Designing a minibinder against a DUF7662 domain-containing protein

How can a small protein fit a surface that mixes greasy side chains with charges of both signs? The site on this DUF7662 domain-containing protein spans helices and loops, with aromatic and aliphatic residues lying among acids, lysines and histidines.

The target sequence is: MVHTRQKKYDTITHYLKTNGGSQVTLTFTQFDELLFPHSGLPKTAKTDVDWWANDYKHPEKGAYGWLNASYQVVQVNLEKEYVVFNKLLKSAWYV

The starting binder has 65 residues, forming two helices joined by a loop: LTLEEVEAQYQQLRATIRRIAAGFYSEEEPDDGDEDEMSEATYNLIIRLTIELFGLKEQREALAQ

Predicted structure:
């Protein structure tokens, strides 16, 4: 059985599109609540910053959720248990 | 709303979402194939209710300070 993309994170897409501003901070607990009724973030997301990579290479991870809403993760703090998203309005090198 | 009222609304909505989602999500599997069984309207309803549930949780925490 093959999964190309987990739909678990579609709530994140909807949340960011409807409630997001230029920057959104979510604690891991808040992120878990947005994933209800699925189980929350996998253990890897809470222990490995590479899980939060901003690419579509790993459809089993959460990146489709925020990238499809035009956000990128700009900071992950595993110790304090939060993630920061910035809205993608312009390229970082665009002046 | 009081803290007691927000908590009651939170628990009621949480139970409602679980009841609507029953049979579409397994505890061990992603919802593979479940979207084919779940109507678009029901899928979108669960998303909206989960975001509402999130708002109630935030309100509960604010009142508990």
């Amino acid at each position: 059985m093959v999964h190309t993309r987990q739909k678990k994170y579609d709530t994140i897409t909807h949340y960011l599109k409807t409630n997001g501003g230029s920057q959104v901070t979510l604690t891991f607990t808040q992120f878990d609540e947005l994933l209800f009724p699925h189980s929350g973030l996998p253990k890897t997301a809470k222990t490995d910053v590479d899980w939060w990579a901003n690419d579509y290479k790993h459809p089993e991870k959460g990146a489709y959720g925020w990238l499809n809403a035009s956000y990128q993760v700009v900071q992950v703090n595993l110790e304090k248990e939060y993630v920061v998203f910035n809205k993608l309005l312009k390229s970082a090198w665009y002046v | 709303l009081t803290l007691e009222e927000v908590e009651a609304q939170y628990q009621q909505l949480r139970a409602t979402i679980r009841r609507i989602a029953a049979g579409f999500y397994s505890e061990e599997e992603p919802d593979d194939g479940d979207e084919d069984e779940m109507s678009e309207a029901t899928y979108n309803l669960i998303i909206r209710l989960t975001i509402e549930l999130f708002g109630l949780k935030e309100q509960r925490e604010a009142l508990a300070q």

Every structure and outcome here is computed, and none has been tested in the laboratory. Each step makes one or more swaps in the baseline, the best binder so far, and swaps carry forward only when the variant ranks better.

1. Problem: What follows from changing isoleucine 17 to valine, alanine 21 to glycine and phenylalanine 54 to lysine? Solution: Predicted affinity falls sharply. In the baseline, binder Ile17 rests on target Phe36 and Pro37, and binder Phe54 lies against target Tyr15, Gln30, Glu33 and Leu34. The variant cannot be placed reliably. A charge in place of the ring may be costly, but the swaps are not tested separately.

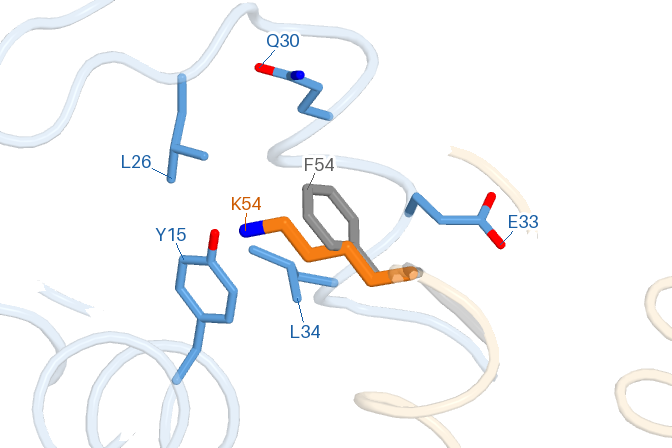
Phenylalanine 54 to lysine is overlaid on the earlier pose, with the old side chain gray, the new one orange and target Tyr15, Gln30, Glu33 and Leu34 blue. Here and below, any dashes link polar atoms that lie close in one sampled model; the text counts only contacts that most of the models share.

2. Problem: How does tyrosine 43 to histidine, in the second helix, fare? Solution: It is predicted to improve binding and enters the baseline. Histidine keeps the hydrogen bond to target Asp10 and also meets target Lys7. The binder shifts, bringing its Pro30 against target His38 and Ser39, and its Asp31 into a salt bridge with target Lys8. The smaller ring may let the loop settle closer.

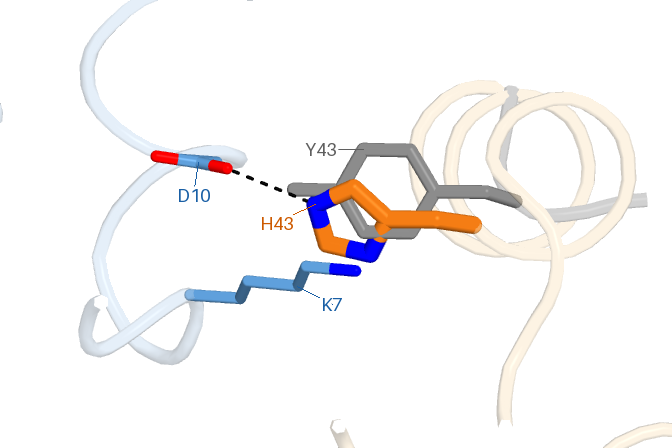
Tyrosine 43 to histidine is shown beside target Lys7 and Asp10.

3. Problem: What about aspartate 31 to glutamine, glutamate 35 to histidine and histidine 43 to glutamine? Solution: The variant ranks far worse. Neutral binder Gln31 cannot keep the salt bridge to target Lys8. As the pose moves, binder position 35 loses its hydrogen bonds to target Lys7 and His38, and position 43 its bond to target Asp10.

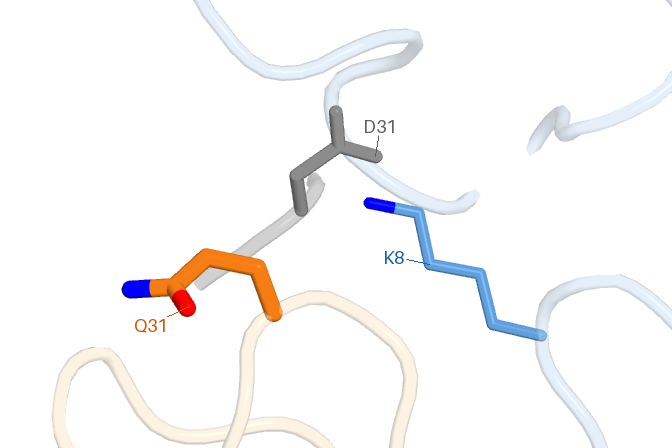
Aspartate 31 to glutamine appears near target Lys8, with the old binder overlaid on the new pose.

4. Problem: What does glycine 33 to valine do in the loop? Solution: The swap is predicted to be neutral, so the baseline stands. Neither residue makes lasting contact with the target, which may explain the indifference.

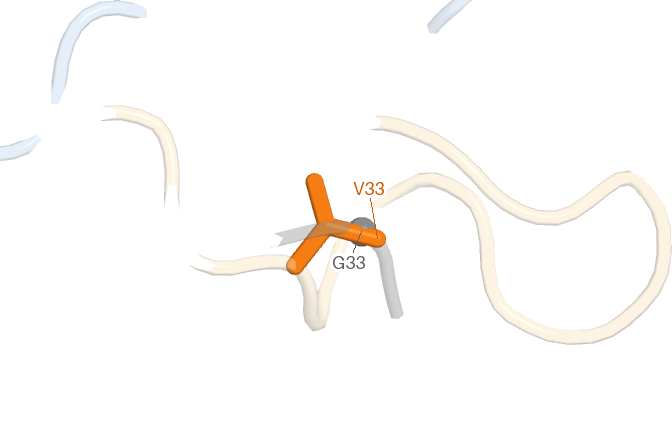
Glycine 33 to valine is shown with no target residue near enough to draw.

5. Problem: How do arginine 14 to lysine, histidine 43 to arginine and phenylalanine 54 to leucine combine? Solution: They are predicted to impair binding greatly. Binder Lys14 and Leu54 keep their predecessors' neighbours, while binder Arg43 leaves target Asp10 and bonds to the backbone of target Lys7. Losing Asp10 may matter, as may leucine's smaller surface.

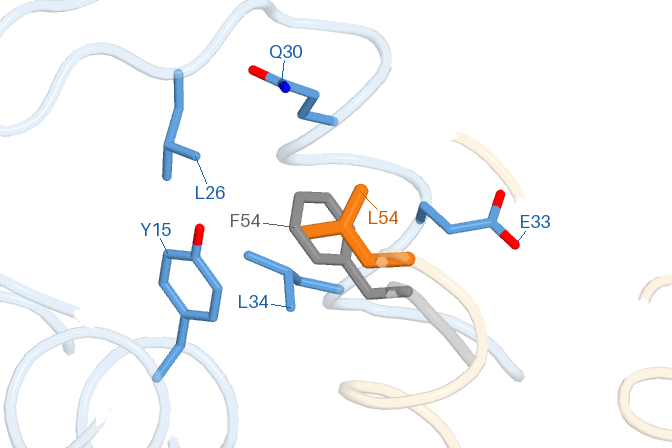
Phenylalanine 54 to leucine is shown among target Tyr15, Leu26, Gln30, Glu33 and Leu34.

6. Problem: What comes of isoleucine 17 to methionine, glutamate 35 to tryptophan and methionine 38 to asparagine? Solution: Predicted affinity falls steeply. Binder Met17 keeps target Phe36 but loses Pro37. The tryptophan lies on target Thr4 and Arg5, giving up glutamate's hydrogen bonds. The binder shifts, and its salt bridge to target Lys8 disappears.

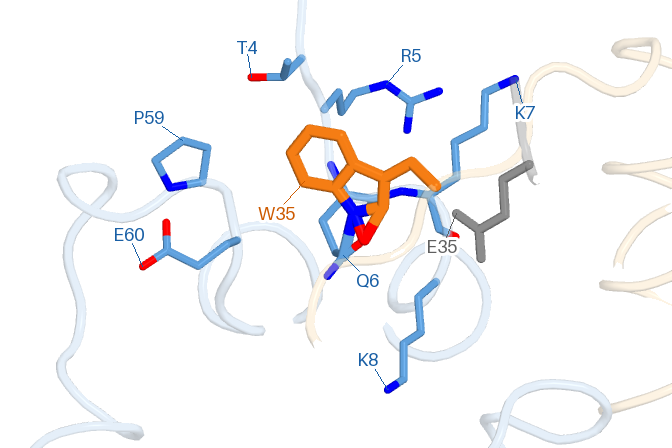
Glutamate 35 to tryptophan appears near target Thr4, Arg5, Lys7 and Lys8, with the old binder overlaid on the new pose.

7. Problem: What is the effect of glutamate 58 to methionine, late in the second helix? Solution: It is predicted to be deleterious. The swap removes a negative charge close to target Glu33, but also a hydrogen bond to target Gln30. That bond seems worth more than the relief from repulsion.

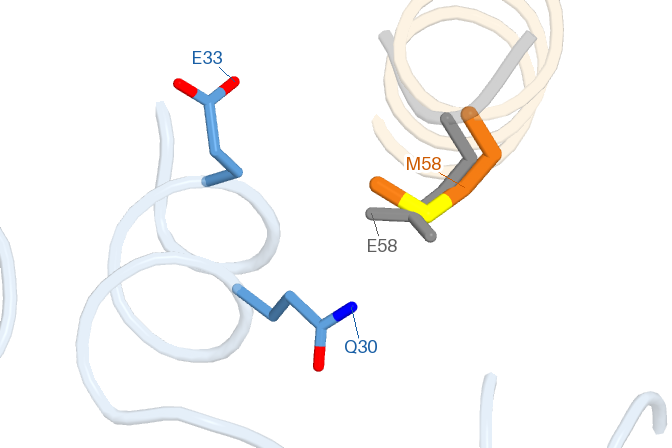
Glutamate 58 to methionine is shown beside target Gln30 and Glu33.

8. Problem: Where does isoleucine 51 to phenylalanine rank? Solution: It ranks far worse. The isoleucine nestles against Thr11, His14 and Tyr15 on a target helix, whereas the variant has no dependable placement. Both side chains are hydrophobic, so the ring's size or shape is the likely trouble.

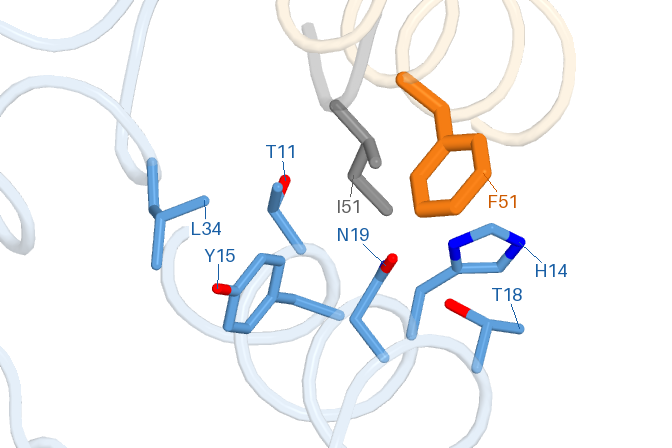
Isoleucine 51 to phenylalanine is shown among target Thr11, His14, Tyr15 and Leu34.

9. Problem: What happens with aspartate 31 to asparagine, isoleucine 47 to methionine and lysine 57 to arginine? Solution: The set is predicted to be strongly deleterious. In the baseline, binder Asp31 and Lys57 form salt bridges with target Lys8 and Glu33 respectively, and binder Ile47 covers target Asp10, Thr11 and His14. The variant's pose is too uncertain to show which contacts suffer.

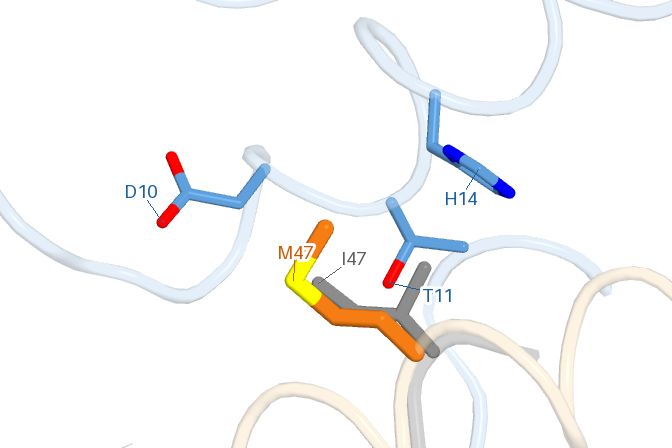
Isoleucine 47 to methionine is shown beside target Asp10, Thr11 and His14.

10. Problem: How does the binder take glutamate 35 to asparagine, glutamate 58 to lysine and glutamate 61 to arginine? Solution: Predicted affinity falls a long way. Positive charges near target Glu33 look attractive on paper, yet no trustworthy pose emerges. Replacing binder Glu35 and Glu58, both hydrogen bonded to the target, may outweigh any attraction.

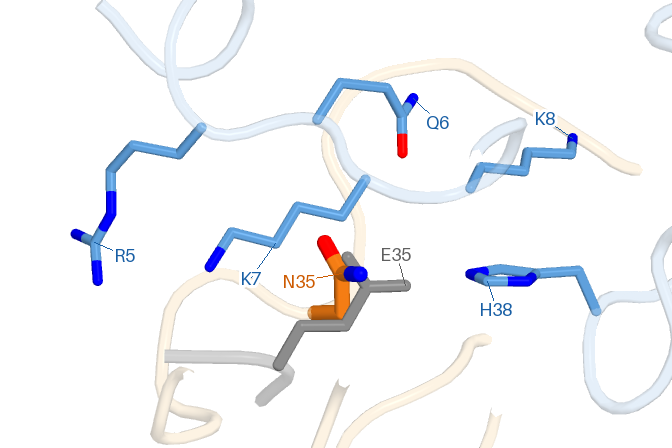
Glutamate 35 to asparagine is shown near target Lys7, Lys8 and His38.

11. Problem: What results from proline 30 to serine, aspartate 36 to histidine and histidine 43 to lysine? Solution: This variant ranks much worse. Binder Lys43 gains a salt bridge to target Asp10, but the pose shifts. Binder position 30 leaves target His38 and Ser39, and binder Asp31 loses its salt bridge to target Lys8. The new ion pair apparently cannot pay for a dislodged loop.

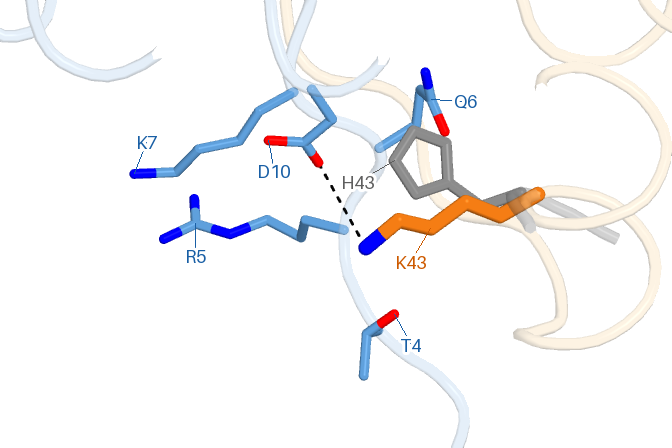
Histidine 43 to lysine is shown near target Lys7 and Asp10.

12. Problem: What do proline 30 to glutamine, leucine 53 to valine and phenylalanine 54 to tyrosine do together? Solution: They are predicted to impair binding severely. The tyrosine keeps the ring's contacts and adds a hydrogen bond to target Gln30. However, the shorter valine no longer reaches target Phe36, and the glutamine loses proline's hold on target His38 and Ser39. Tyrosine's own effect remains unknown.

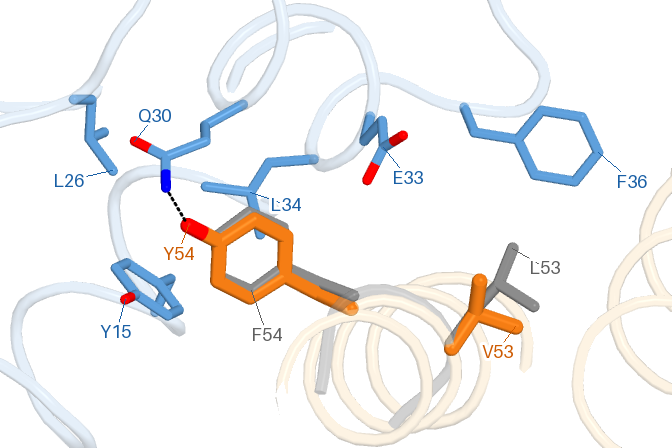
Phenylalanine 54 to tyrosine and leucine 53 to valine are shown with target Tyr15, Gln30, Glu33, Leu34 and Phe36.

13. Problem: How does isoleucine 51 to threonine compare with the baseline? Solution: Predicted affinity falls. The smaller, polar threonine keeps target His14 but loses Thr11 and Tyr15, although binder Tyr25 gains a bond to target His38. Together with step 8, this suggests a space suited to a medium-sized hydrophobic side chain.

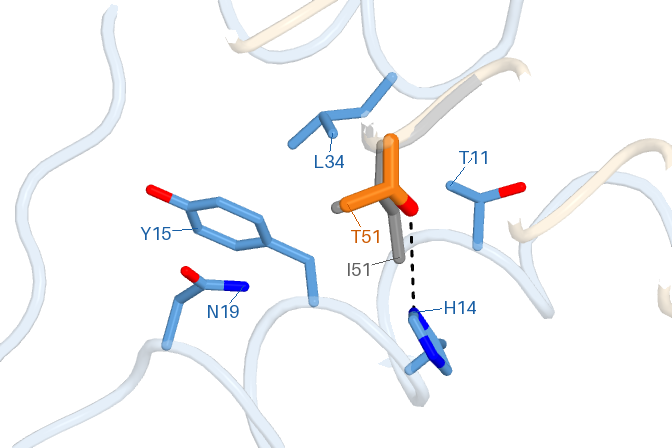
Isoleucine 51 to threonine is shown among target Thr11, His14 and Tyr15.

14. Problem: What follows from glycine 33 to valine, arginine 48 to serine and lysine 57 to arginine? Solution: Predicted affinity rises, and all three swaps join the baseline. Binder Val33 only grazes target His38, and position 48 stays out of steady contact. Binder Arg57 lies against target Glu33 without lysine's salt bridge, while binder Pro30 leaves target His38 and Ser39. These contacts do not explain the gain.

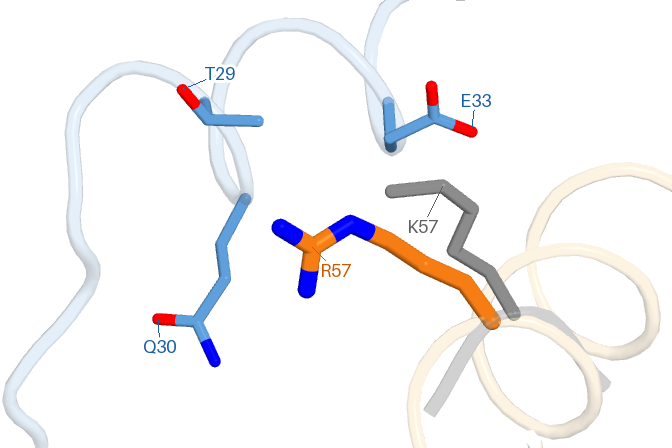
Lysine 57 to arginine is shown beside target Thr29, Gln30 and Glu33.

15. Problem: What about arginine 14 to glutamine, isoleucine 47 to histidine and arginine 57 to serine? Solution: The combination ranks far worse. The histidine and serine form hydrogen bonds to target Thr11 and Glu33 respectively, but binder Tyr10 loses its bond to target Glu33, and binder His43 its bond to target Asp10. A polar ring may also be a poor substitute for isoleucine's greasy surface.

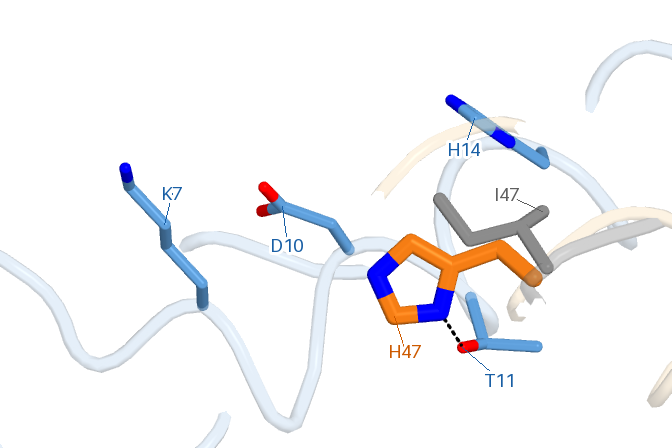
Isoleucine 47 to histidine is shown with target Lys7, Asp10, Thr11 and His14.

16. Problem: How do isoleucine 47 to glutamate, isoleucine 51 to leucine and phenylalanine 54 to methionine fare? Solution: They are predicted to be highly deleterious. The original residues form a hydrophobic stripe against the target's helices, and the variant finds no convincing position. An acid beside target Asp10 could contribute, as could the altered shapes.

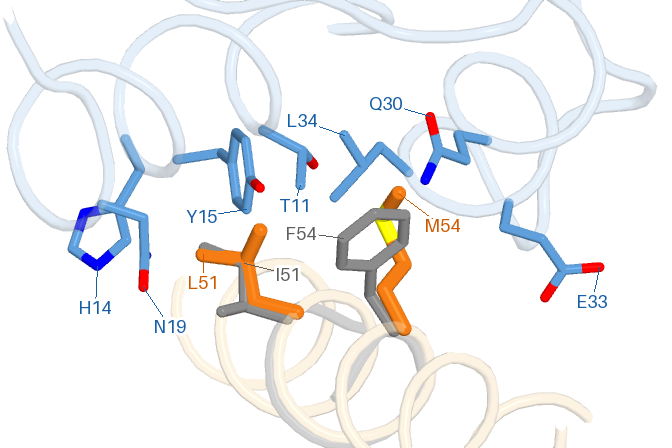
Phenylalanine 54 to methionine and isoleucine 51 to leucine are overlaid on the earlier pose near target Thr11, His14, Tyr15 and Leu34.

17. Problem: What does glutamate 58 to methionine do in the present baseline? Solution: It is again predicted to impair binding. The hydrogen bond to target Gln30 goes, although the binder's loop regains contacts with target His38 and Ser39. The same result in two backgrounds strengthens the case for that bond.

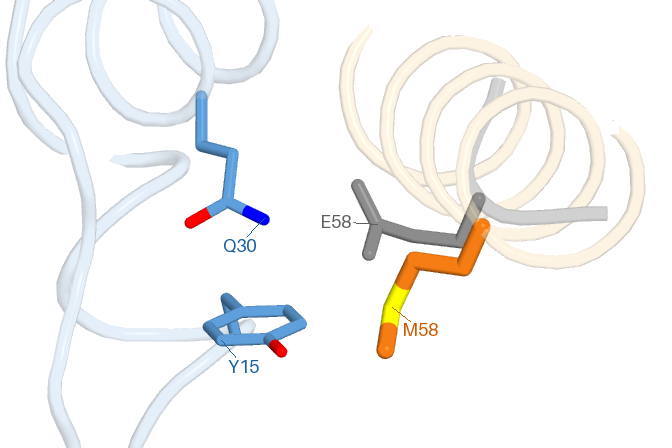
Glutamate 58 to methionine is shown near target Tyr15 and Gln30.

18. Problem: Where do tyrosine 10 to arginine, glutamate 28 to aspartate and glutamate 35 to phenylalanine lead? Solution: The variant ranks worse. Despite its opposite charge, binder Arg10 does not engage target Glu33 as the tyrosine does. Binder Phe35 still meets target Lys7, and position 28 has no lasting partner, while binder His43 loses its bond to target Asp10.

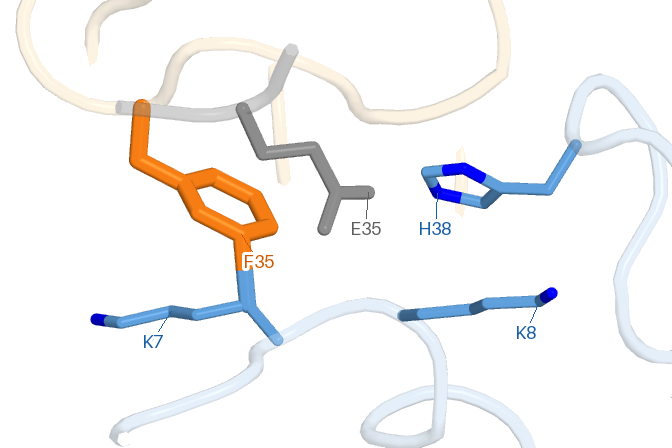
Glutamate 35 to phenylalanine is shown with target Lys7, Lys8 and His38.

19. Problem: What comes of aspartate 31 to glycine, aspartate 32 to glutamate and glutamate 37 to arginine? Solution: The set is predicted to be beneficial and becomes the baseline. None of the replaced loop residues holds the target steadily in the preceding design. Now binder Gly31 bonds backbone to backbone with target Ser39, and binder Glu32 forms a salt bridge with target Lys8 and hydrogen bonds with target His38 and Ser39. Binder Arg37 stays free. Among other gains, binder Asp36 pairs with target Lys7, though binder His43 loses its bond to target Asp10. Glycine's flexibility and glutamate's reach may together seat the loop.

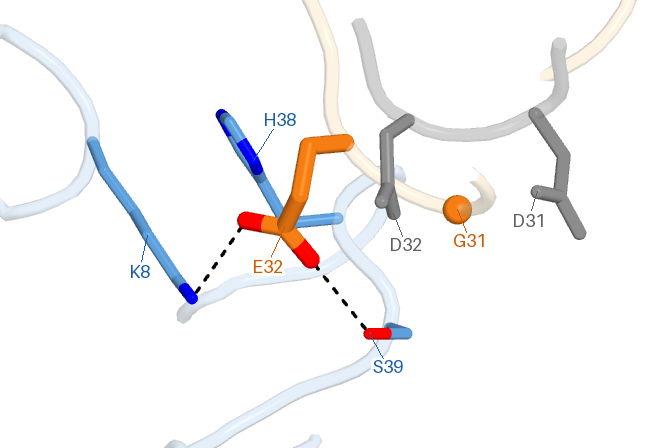
Aspartate 32 to glutamate and aspartate 31 to glycine are shown with target Lys8, His38 and Ser39.

The best design overall comes from step 19 and ranks far better than the start, with a confidently predicted interface. It carries Gly31, Glu32, Val33, Arg37, His43, Ser48 and Arg57.

Its sequence is: LTLEEVEAQYQQLRATIRRIAAGFYSEEEPGEVDEDRMSEATHNLIISLTIELFGLREQREALAQ

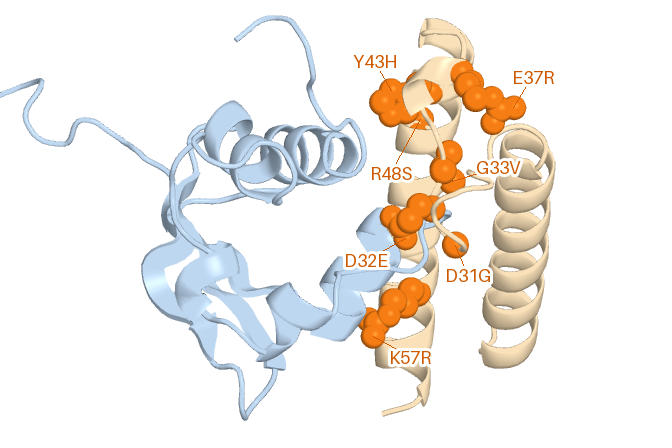
The whole final complex shows the target in pale blue and the binder in pale orange, with side chains that differ from the start as orange spheres.

So what does this target want? The predictions favor a hydrophobic stripe on the binder's second helix, with Ile47, Ile51 and Phe54 facing the target's helices around Thr11, His14, Tyr15 and Leu34. The evidence is clearest at position 51, where isoleucine outranks both a bulky ring and a small polar residue. Binder Arg14, Ile17, Arg18, Thr50 and Leu53 gather around target Phe36, although none is tested alone.

Around this core, the predictions favor well-placed polar partners: histidine at binder position 43 beside target Lys7 and Asp10, glutamate at 58 for target Gln30, and probably tyrosine at 10 for target Glu33. They also favor acids in the binder's loop, with Glu32, Glu35 and Asp36 facing target Lys7, Lys8 and His38, though that evidence comes from combined swaps. They argue against reshaping or charging the stripe, removing acids that engage the target, and accepting a new hydrogen bond or salt bridge at the cost of several established contacts.